Mutating an antibody against a Streptomyces helix-turn-helix protein

The target is a helix-turn-helix domain-containing protein from Streptomyces: MYRLRVRTLLSAAEKLGDTTGYAIAQRSGVPESSVSRIVRGQSQPGVISLLRLCRTYGLDIDDLIEEIHPVELAS

The starting antibody Fv, with VH and VL each numbered sequentially: VH: QVQLQQPGAELVQPGTSVRLSCKASGYTFTNYYMHWVKQRPGQGLEWIGEIYPFDDLINYNEKFKTKATLTVDKSSSTAYMQLSSLTSEDSAVYYCTRDLGLRFSLLYWGQGTLVTVSA VL: DIQMTQSPASLSASVGETVTITCRASGNIDDSLAWYQQKQGKSPQLLVYNTNNLADGVPSRFSGSESGTQYSLKINSLQPEDFGSYYCQHYEELLWTFGSGTKLELK

Predicted complex (target, then binder):
């Protein structure tokens, strides 16, 4: 299972002065409502949105995506 | 300068509803979530919920989902919270507060509205 | 399901002392923890966001830190204006949760 590392995205965005979902949407071209849901953890980005975020902020997919194993979730 | 203006007090009857207002100024109203926080006298803070004025996306604390209704009026930059079926447990100060964007923190606070539900 | 335990519930100290207030998480959380000060009869004010970043205008005698699942607010050389209540807050899975608070009183 994979999910976005939201804190990594937000740290990269802050380095460019993007501290709101509006600012991320403007820079990345990802729709603002999609950005809002993504940063709140309500949804995961699709492939296109993920690539736009990576391109915009100079991130590799491996930096922005974490793998979650079922054993770790069973806490 | 960011300002969140709230009425100081509301005295209400049990079993009725009240709508609290929060007039925002000094920033682009649609770019930030507006939050509501409850504080009973002498007690801590409870998050009620948030609304994103851009598209009216709302997230509630489940504890308050049937008690509170959040709305906004974009033309007046005003957020509202309606509290229904008031009881003495609803007597509290209610703050509106705007977050710090993507840093998951509440930066600007209204002065709060003291709601008193008469016994 | 993560619980936050704030301690102590109250603390007495003198001007000039250094104090530490803690919030302990029952498991790992994001570094999104914030600290607030609330003076009697006033709105809360943000002191620290993202664990260790001071909000604008907050004196440098305040600092936030973490060790494992423990998050701390340290106040060096207490001033008269620092007495009041302090709350931690975290965000997880669409829920904003405040700690139970610490009342800092003049000894």

All structures and binding outcomes here are computed, and none has been checked by experiment.

Round 1. Problem: With the starting design as the reference, what happens when VH L100S and VL S32D are made together? Solution: The pair is predicted to be advantageous and becomes the reference. Neither original residue has a steady contact. Now VL D32, in CDR-L1, forms a salt bridge with target R7, and VH S100, in CDR-H3, grazes target T19, while VH F104 stops packing against target R40. The charge pairing looks attractive, but this round cannot apportion the credit.

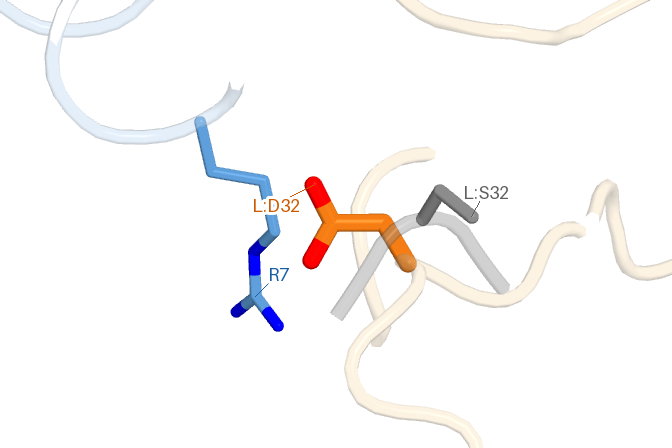
VL S32D beside target R7, with the old side chain gray, the new one orange and target residues blue. In every panel, a dashed line is a polar contact in that particular model; a bond that most other predictions lack is treated as absent in the text.

Round 2. Problem: What does VH F54Q do in CDR-H2? Solution: Predicted binding is much weaker, so F54 stays. Its ring lies against helical target residue E32, whereas with glutamine the complex cannot be modelled reliably. A flexible amide may be a poor substitute for a flat packing surface.

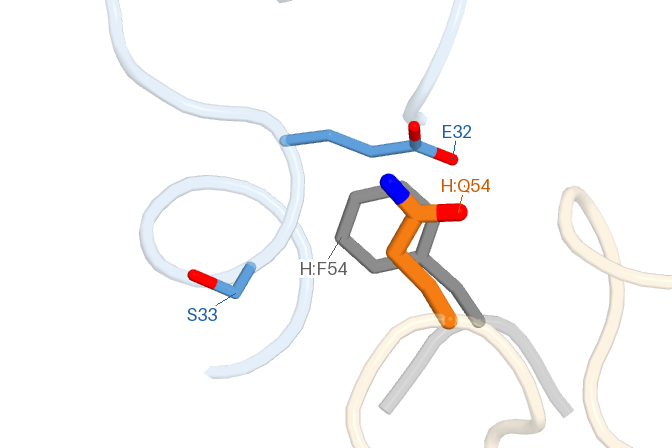
VH F54Q with target E32 and S33.

Round 3. Problem: How does VH Y33Q fare in CDR-H1? Solution: It is strongly disfavored by the calculation and dropped. The tyrosine hydrogen-bonds to target S36 and packs against target R40; the mutant yields no trustworthy arrangement. Glutamine can also form hydrogen bonds, so the missing ring is the likelier cause.

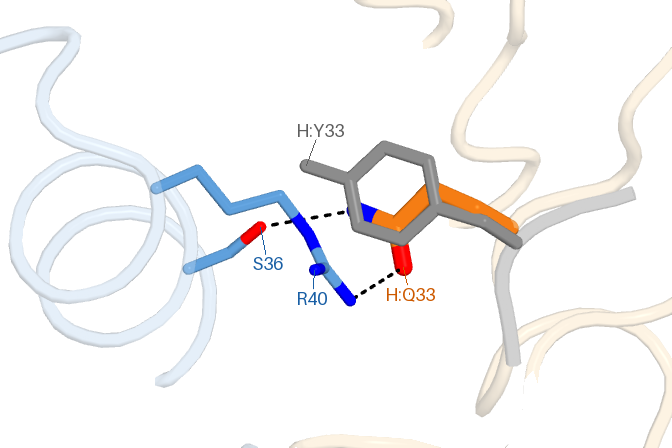
VH Y33Q with target S36 and R40.

Round 4. Problem: What follows from VH G101T in CDR-H3? Solution: The mutation is predicted to be damaging, and glycine remains. Glycine brushes target T19 and R40, and threonine brushes target V39 and R40. Next door, VH L102 loses its backbone hydrogen bond to target T19 and its packing against target I24 and V39. A branched side chain probably distorts the loop that positions this leucine.

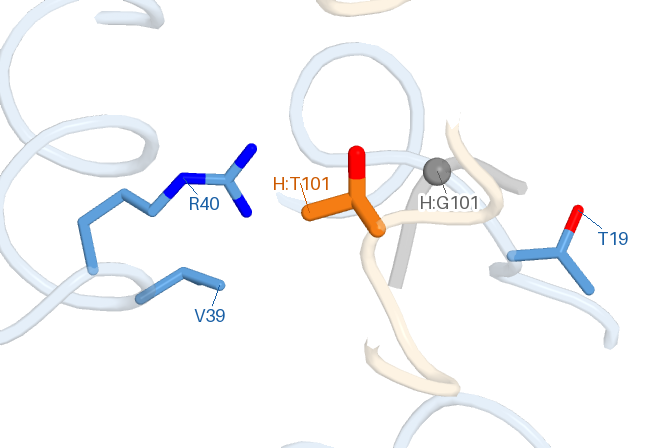
VH G101T with target T19, V39 and R40.

Round 5. Problem: What is the effect of VH N31H in CDR-H1? Solution: The mutant is predicted to bind more tightly and becomes the reference. Both residues pack against target Y22, so the contacts alone do not explain the gain. Histidine's ring may offer the tyrosine a broader surface.

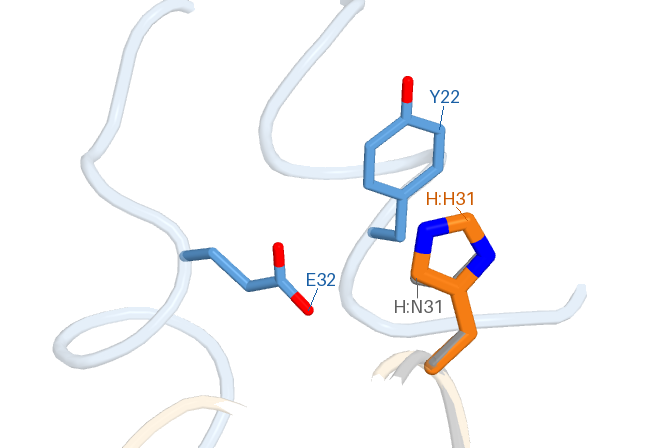
VH N31H with target Y22 and E32.

Round 6. Problem: And VH H31S at the same position? Solution: Predicted binding is far weaker, and histidine is kept. Serine loses the packing against target Y22 and finds no lasting partner. It is presumably too short to span a gap that asparagine and histidine both cross.

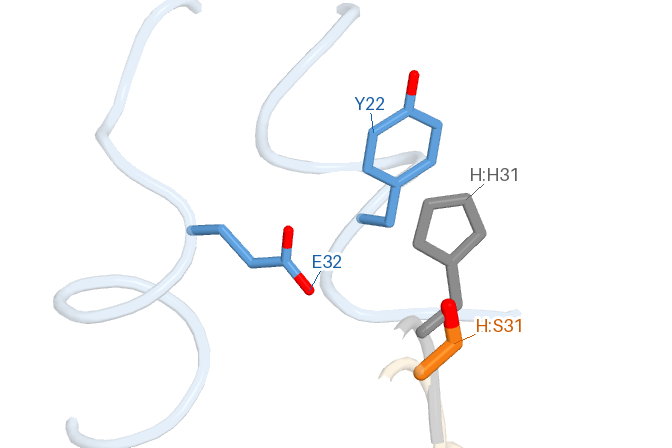
VH H31S with target Y22 and E32.

Round 7. Problem: How does the calculation treat VH Y33D? Solution: It is disfavored, leaving the reference unchanged. Aspartate forms a salt bridge with target R40 but gives up tyrosine's packing there and its hydrogen bond to target S36. That arginine already pairs with VH E50 and D99, so another acid probably adds less than the ring supplies.

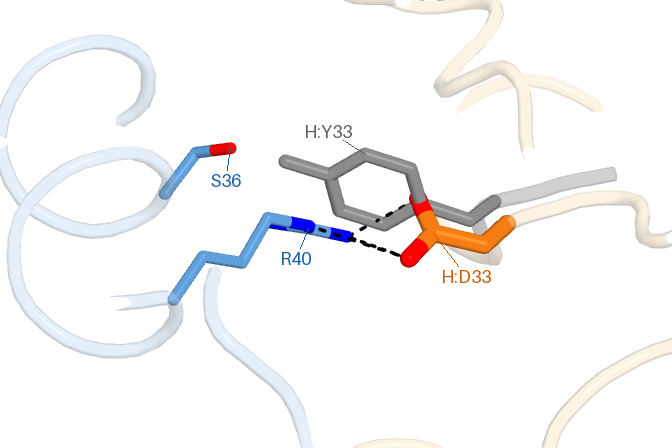
VH Y33D with target S36 and R40.

Round 8. Problem: What comes of combining VH Y33T and VH Y52W? Solution: The combination is predicted to be severely damaging and is discarded. In the reference, VH Y33 engages target S36 and R40, while VH Y52 in CDR-H2 hydrogen-bonds to target E32 and packs against it and S36. The double mutant has no dependable model. Losing one ring, enlarging the other, or both could be responsible.

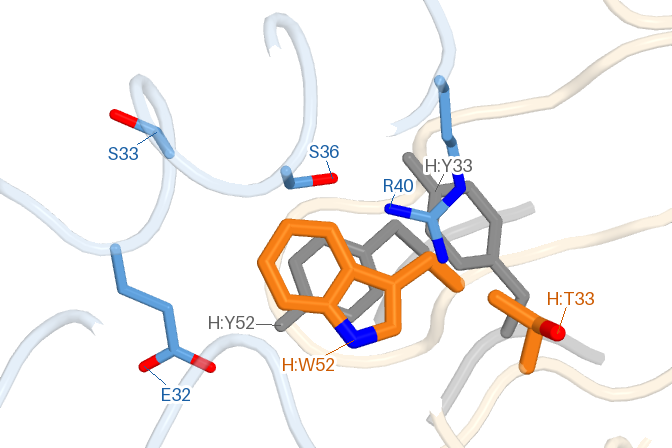
VH Y33T and Y52W with target E32, S33, S36 and R40.

Round 9. Problem: What does VH Y33F do? Solution: Predicted binding is stronger, making this the new reference. Phenylalanine keeps the packing against target R40 but lacks the hydroxyl that bonds to target S36. In CDR-H2, VH D55 now hydrogen-bonds to that serine and packs against target S33, and VH L57 packs against target S36. The ring appears to be what matters, and removing the hydroxyl may let the neighboring loop settle closer.

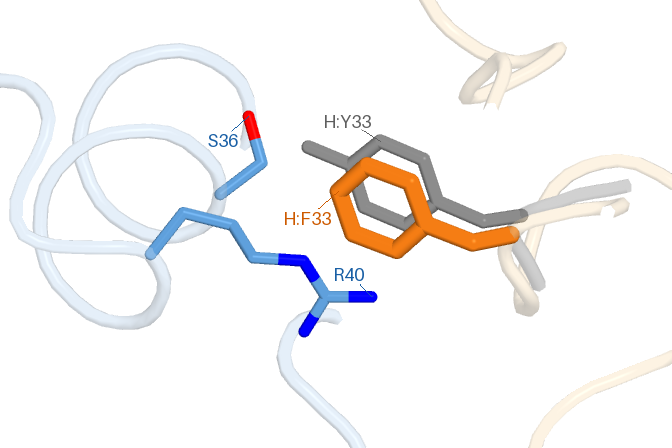
VH Y33F with target S36 and R40.

Round 10. Problem: How does VH L102Q fare in CDR-H3? Solution: This variant is predicted to bind more weakly, so leucine stays. Glutamine preserves the backbone hydrogen bond to target T19 and the packing against target L10, T19, T20 and V39, but loses target I24. A polar amide likely suits this largely hydrophobic patch less well.

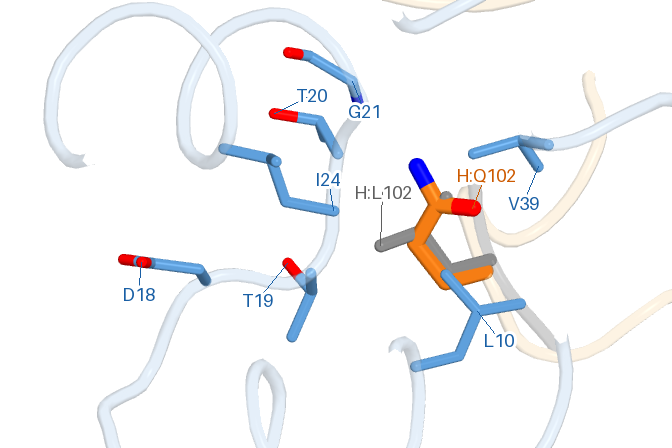
VH L102Q with target L10, D18, T19, T20, G21, I24 and V39.

Round 11. Problem: What happens with the reversion VL D32S? Solution: It is predicted to be tolerated, with essentially no change, and the reference keeps aspartate. A hydrogen bond to target R7 replaces the salt bridge, so a small neutral partner seems sufficient. This hints that VH L100S contributes in round 1, although the background has since changed.

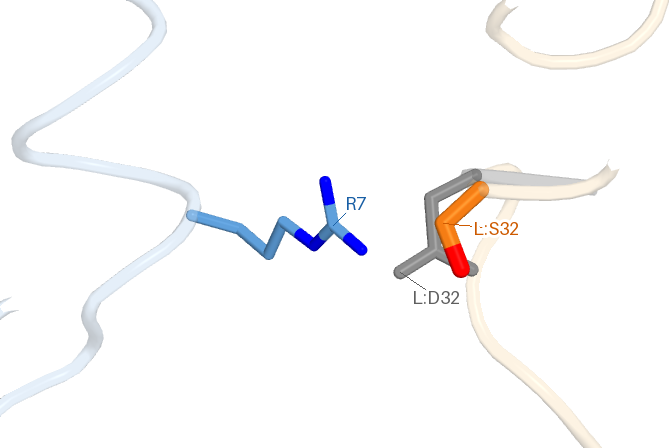
VL D32S with target R7.

Round 12. Problem: What about VH F54H? Solution: Predicted binding is about the same, and phenylalanine is retained. By now F54 packs against both target E32 and S33; histidine keeps only E32. Set beside the glutamine result, this suggests that the position needs a flat ring, which can be somewhat polar.

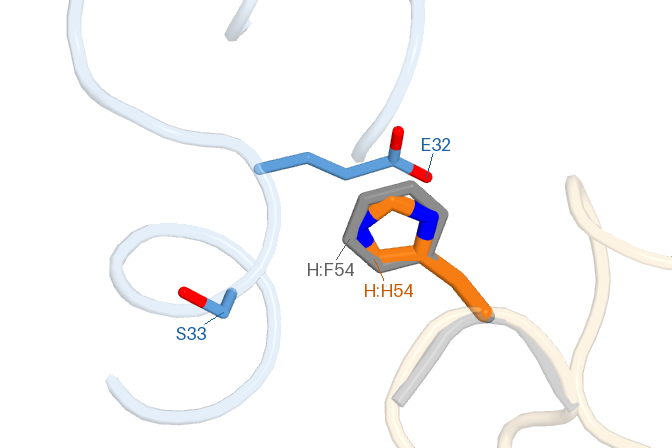
VH F54H with target E32 and S33.

Round 13. Problem: What does VL Y91D do in CDR-L3? Solution: The calculation disfavors it, so tyrosine remains. Aspartate keeps a backbone hydrogen bond with target R7 and adds a salt bridge to it, and VL D32 gains packing there too. However, tyrosine's hydrogen bond to the backbone of target R40 disappears. Reaching that backbone seems more valuable than giving the other arginine an extra acid.

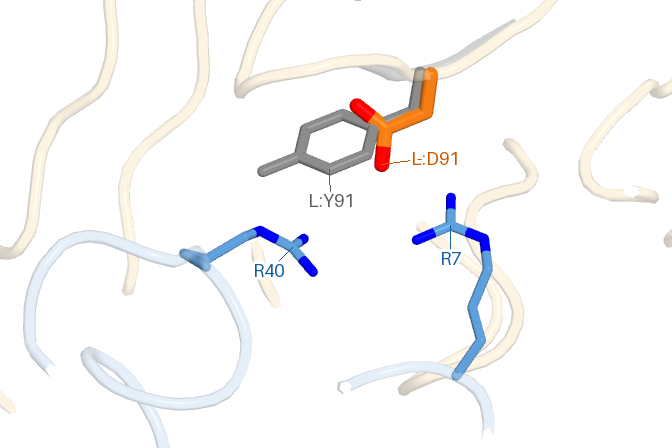
VL Y91D with target R7 and R40.

Round 14. Problem: What results from VH F33V together with VH L102F? Solution: Predicted binding is much weaker, and neither mutation is kept. The reference has VH F33 against target R40 and VH L102 in the patch around target L10, I24 and V39; the mutant cannot be placed with confidence. Valine removes a ring and phenylalanine may crowd the patch, but their effects cannot be separated.

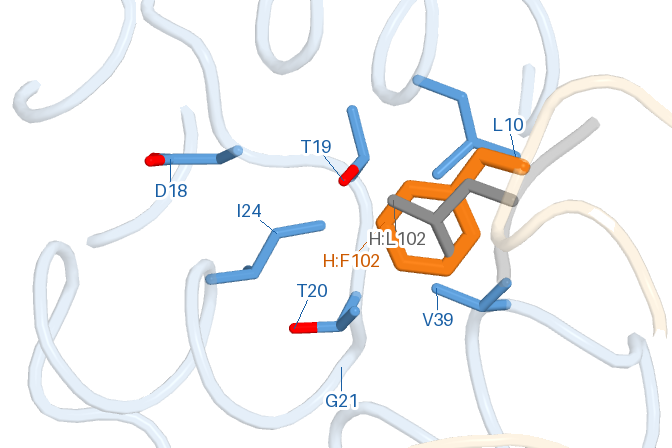
VH L102F with target L10, D18, T19, T20, G21, I24 and V39.

Round 15. Problem: How does VL D32K fare? Solution: It is predicted to be highly damaging and is set aside. The salt bridge to target R7 dwindles to a glancing touch, and VH D55 and L57 lose their contacts around target S33 and S36. Since serine is tolerated, the likely trouble is lysine's positive charge or length beside the arginine, which may shift the whole antibody.

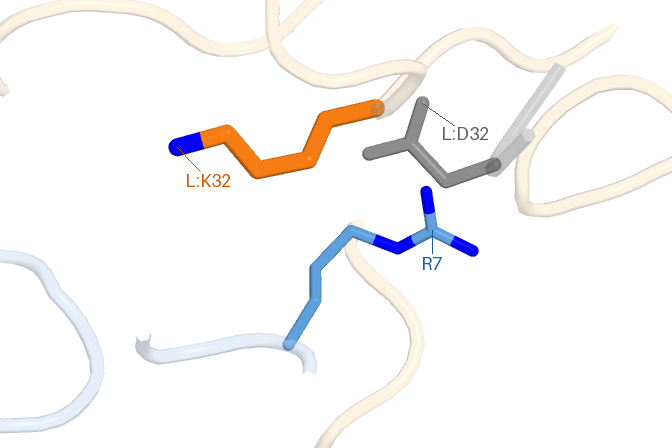
VL D32K with target R7.

Round 16. Problem: What is the effect of VH T30E in CDR-H1? Solution: It is favored by the calculation and joins the reference. Threonine and glutamate alike only skim target E32, but VH H31 gains a hydrogen bond to that residue, while VH F54 stops packing against target S33. The benefit is probably indirect, perhaps through repositioning the histidine.

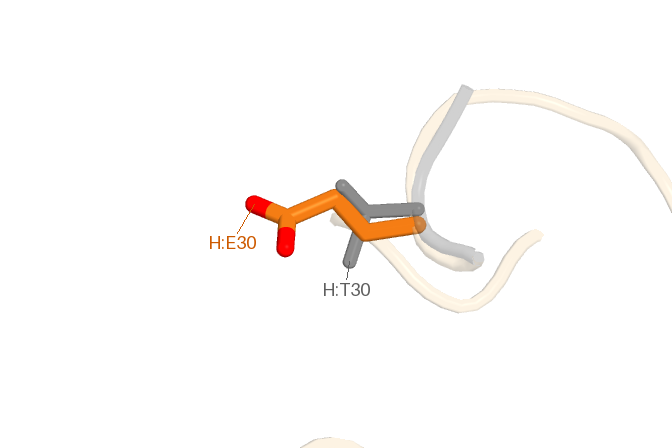
VH T30E, with no target residue near enough to be drawn.

The best design overall carries VH T30E, N31H, Y33F and L100S with VL S32D, and is predicted to bind much more tightly than the start, with a confidently modelled interface: VH: QVQLQQPGAELVQPGTSVRLSCKASGYTFEHYFMHWVKQRPGQGLEWIGEIYPFDDLINYNEKFKTKATLTVDKSSSTAYMQLSSLTSEDSAVYYCTRDSGLRFSLLYWGQGTLVTVSA VL: DIQMTQSPASLSASVGETVTITCRASGNIDDDLAWYQQKQGKSPQLLVYNTNNLADGVPSRFSGSESGTQYSLKINSLQPEDFGSYYCQHYEELLWTFGSGTKLELK

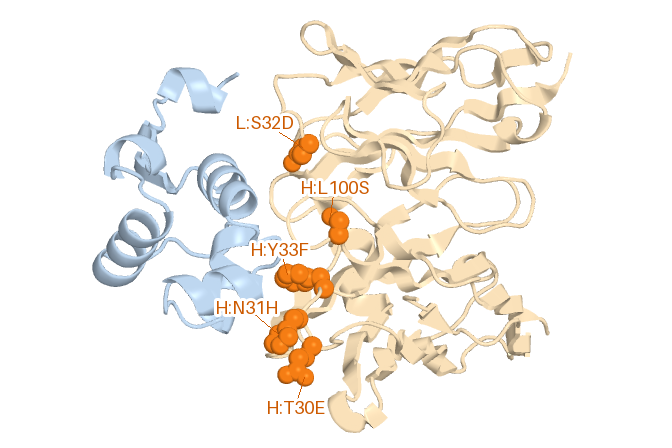
The final complex, with the target pale blue, the binder pale orange and side chains that differ from the start as orange spheres.

What, then, does this target want? Around target R40, the predictions favor an aromatic ring at VH 33, best of those tried as phenylalanine, and a tyrosine at VL 91 that reaches the backbone. The acids VH E50 and D99 complete this site in the model, though neither is varied. The patch around target L10 and I24 favors leucine at VH 102, with glycine before it apparently preserving the backbone bond to target T19.

Along target Y22 and E32, the predictions favor histidine at VH 31, glutamate beside it at VH 30, and a ring at VH 54. Facing target R7, either aspartate or serine serves at VL 32. They disfavor lysine there, serine at VH 31, threonine at VH 101, glutamine at VH 54 or 102, and giving up the ring at VH 33 or VL 91, even in exchange for a salt bridge.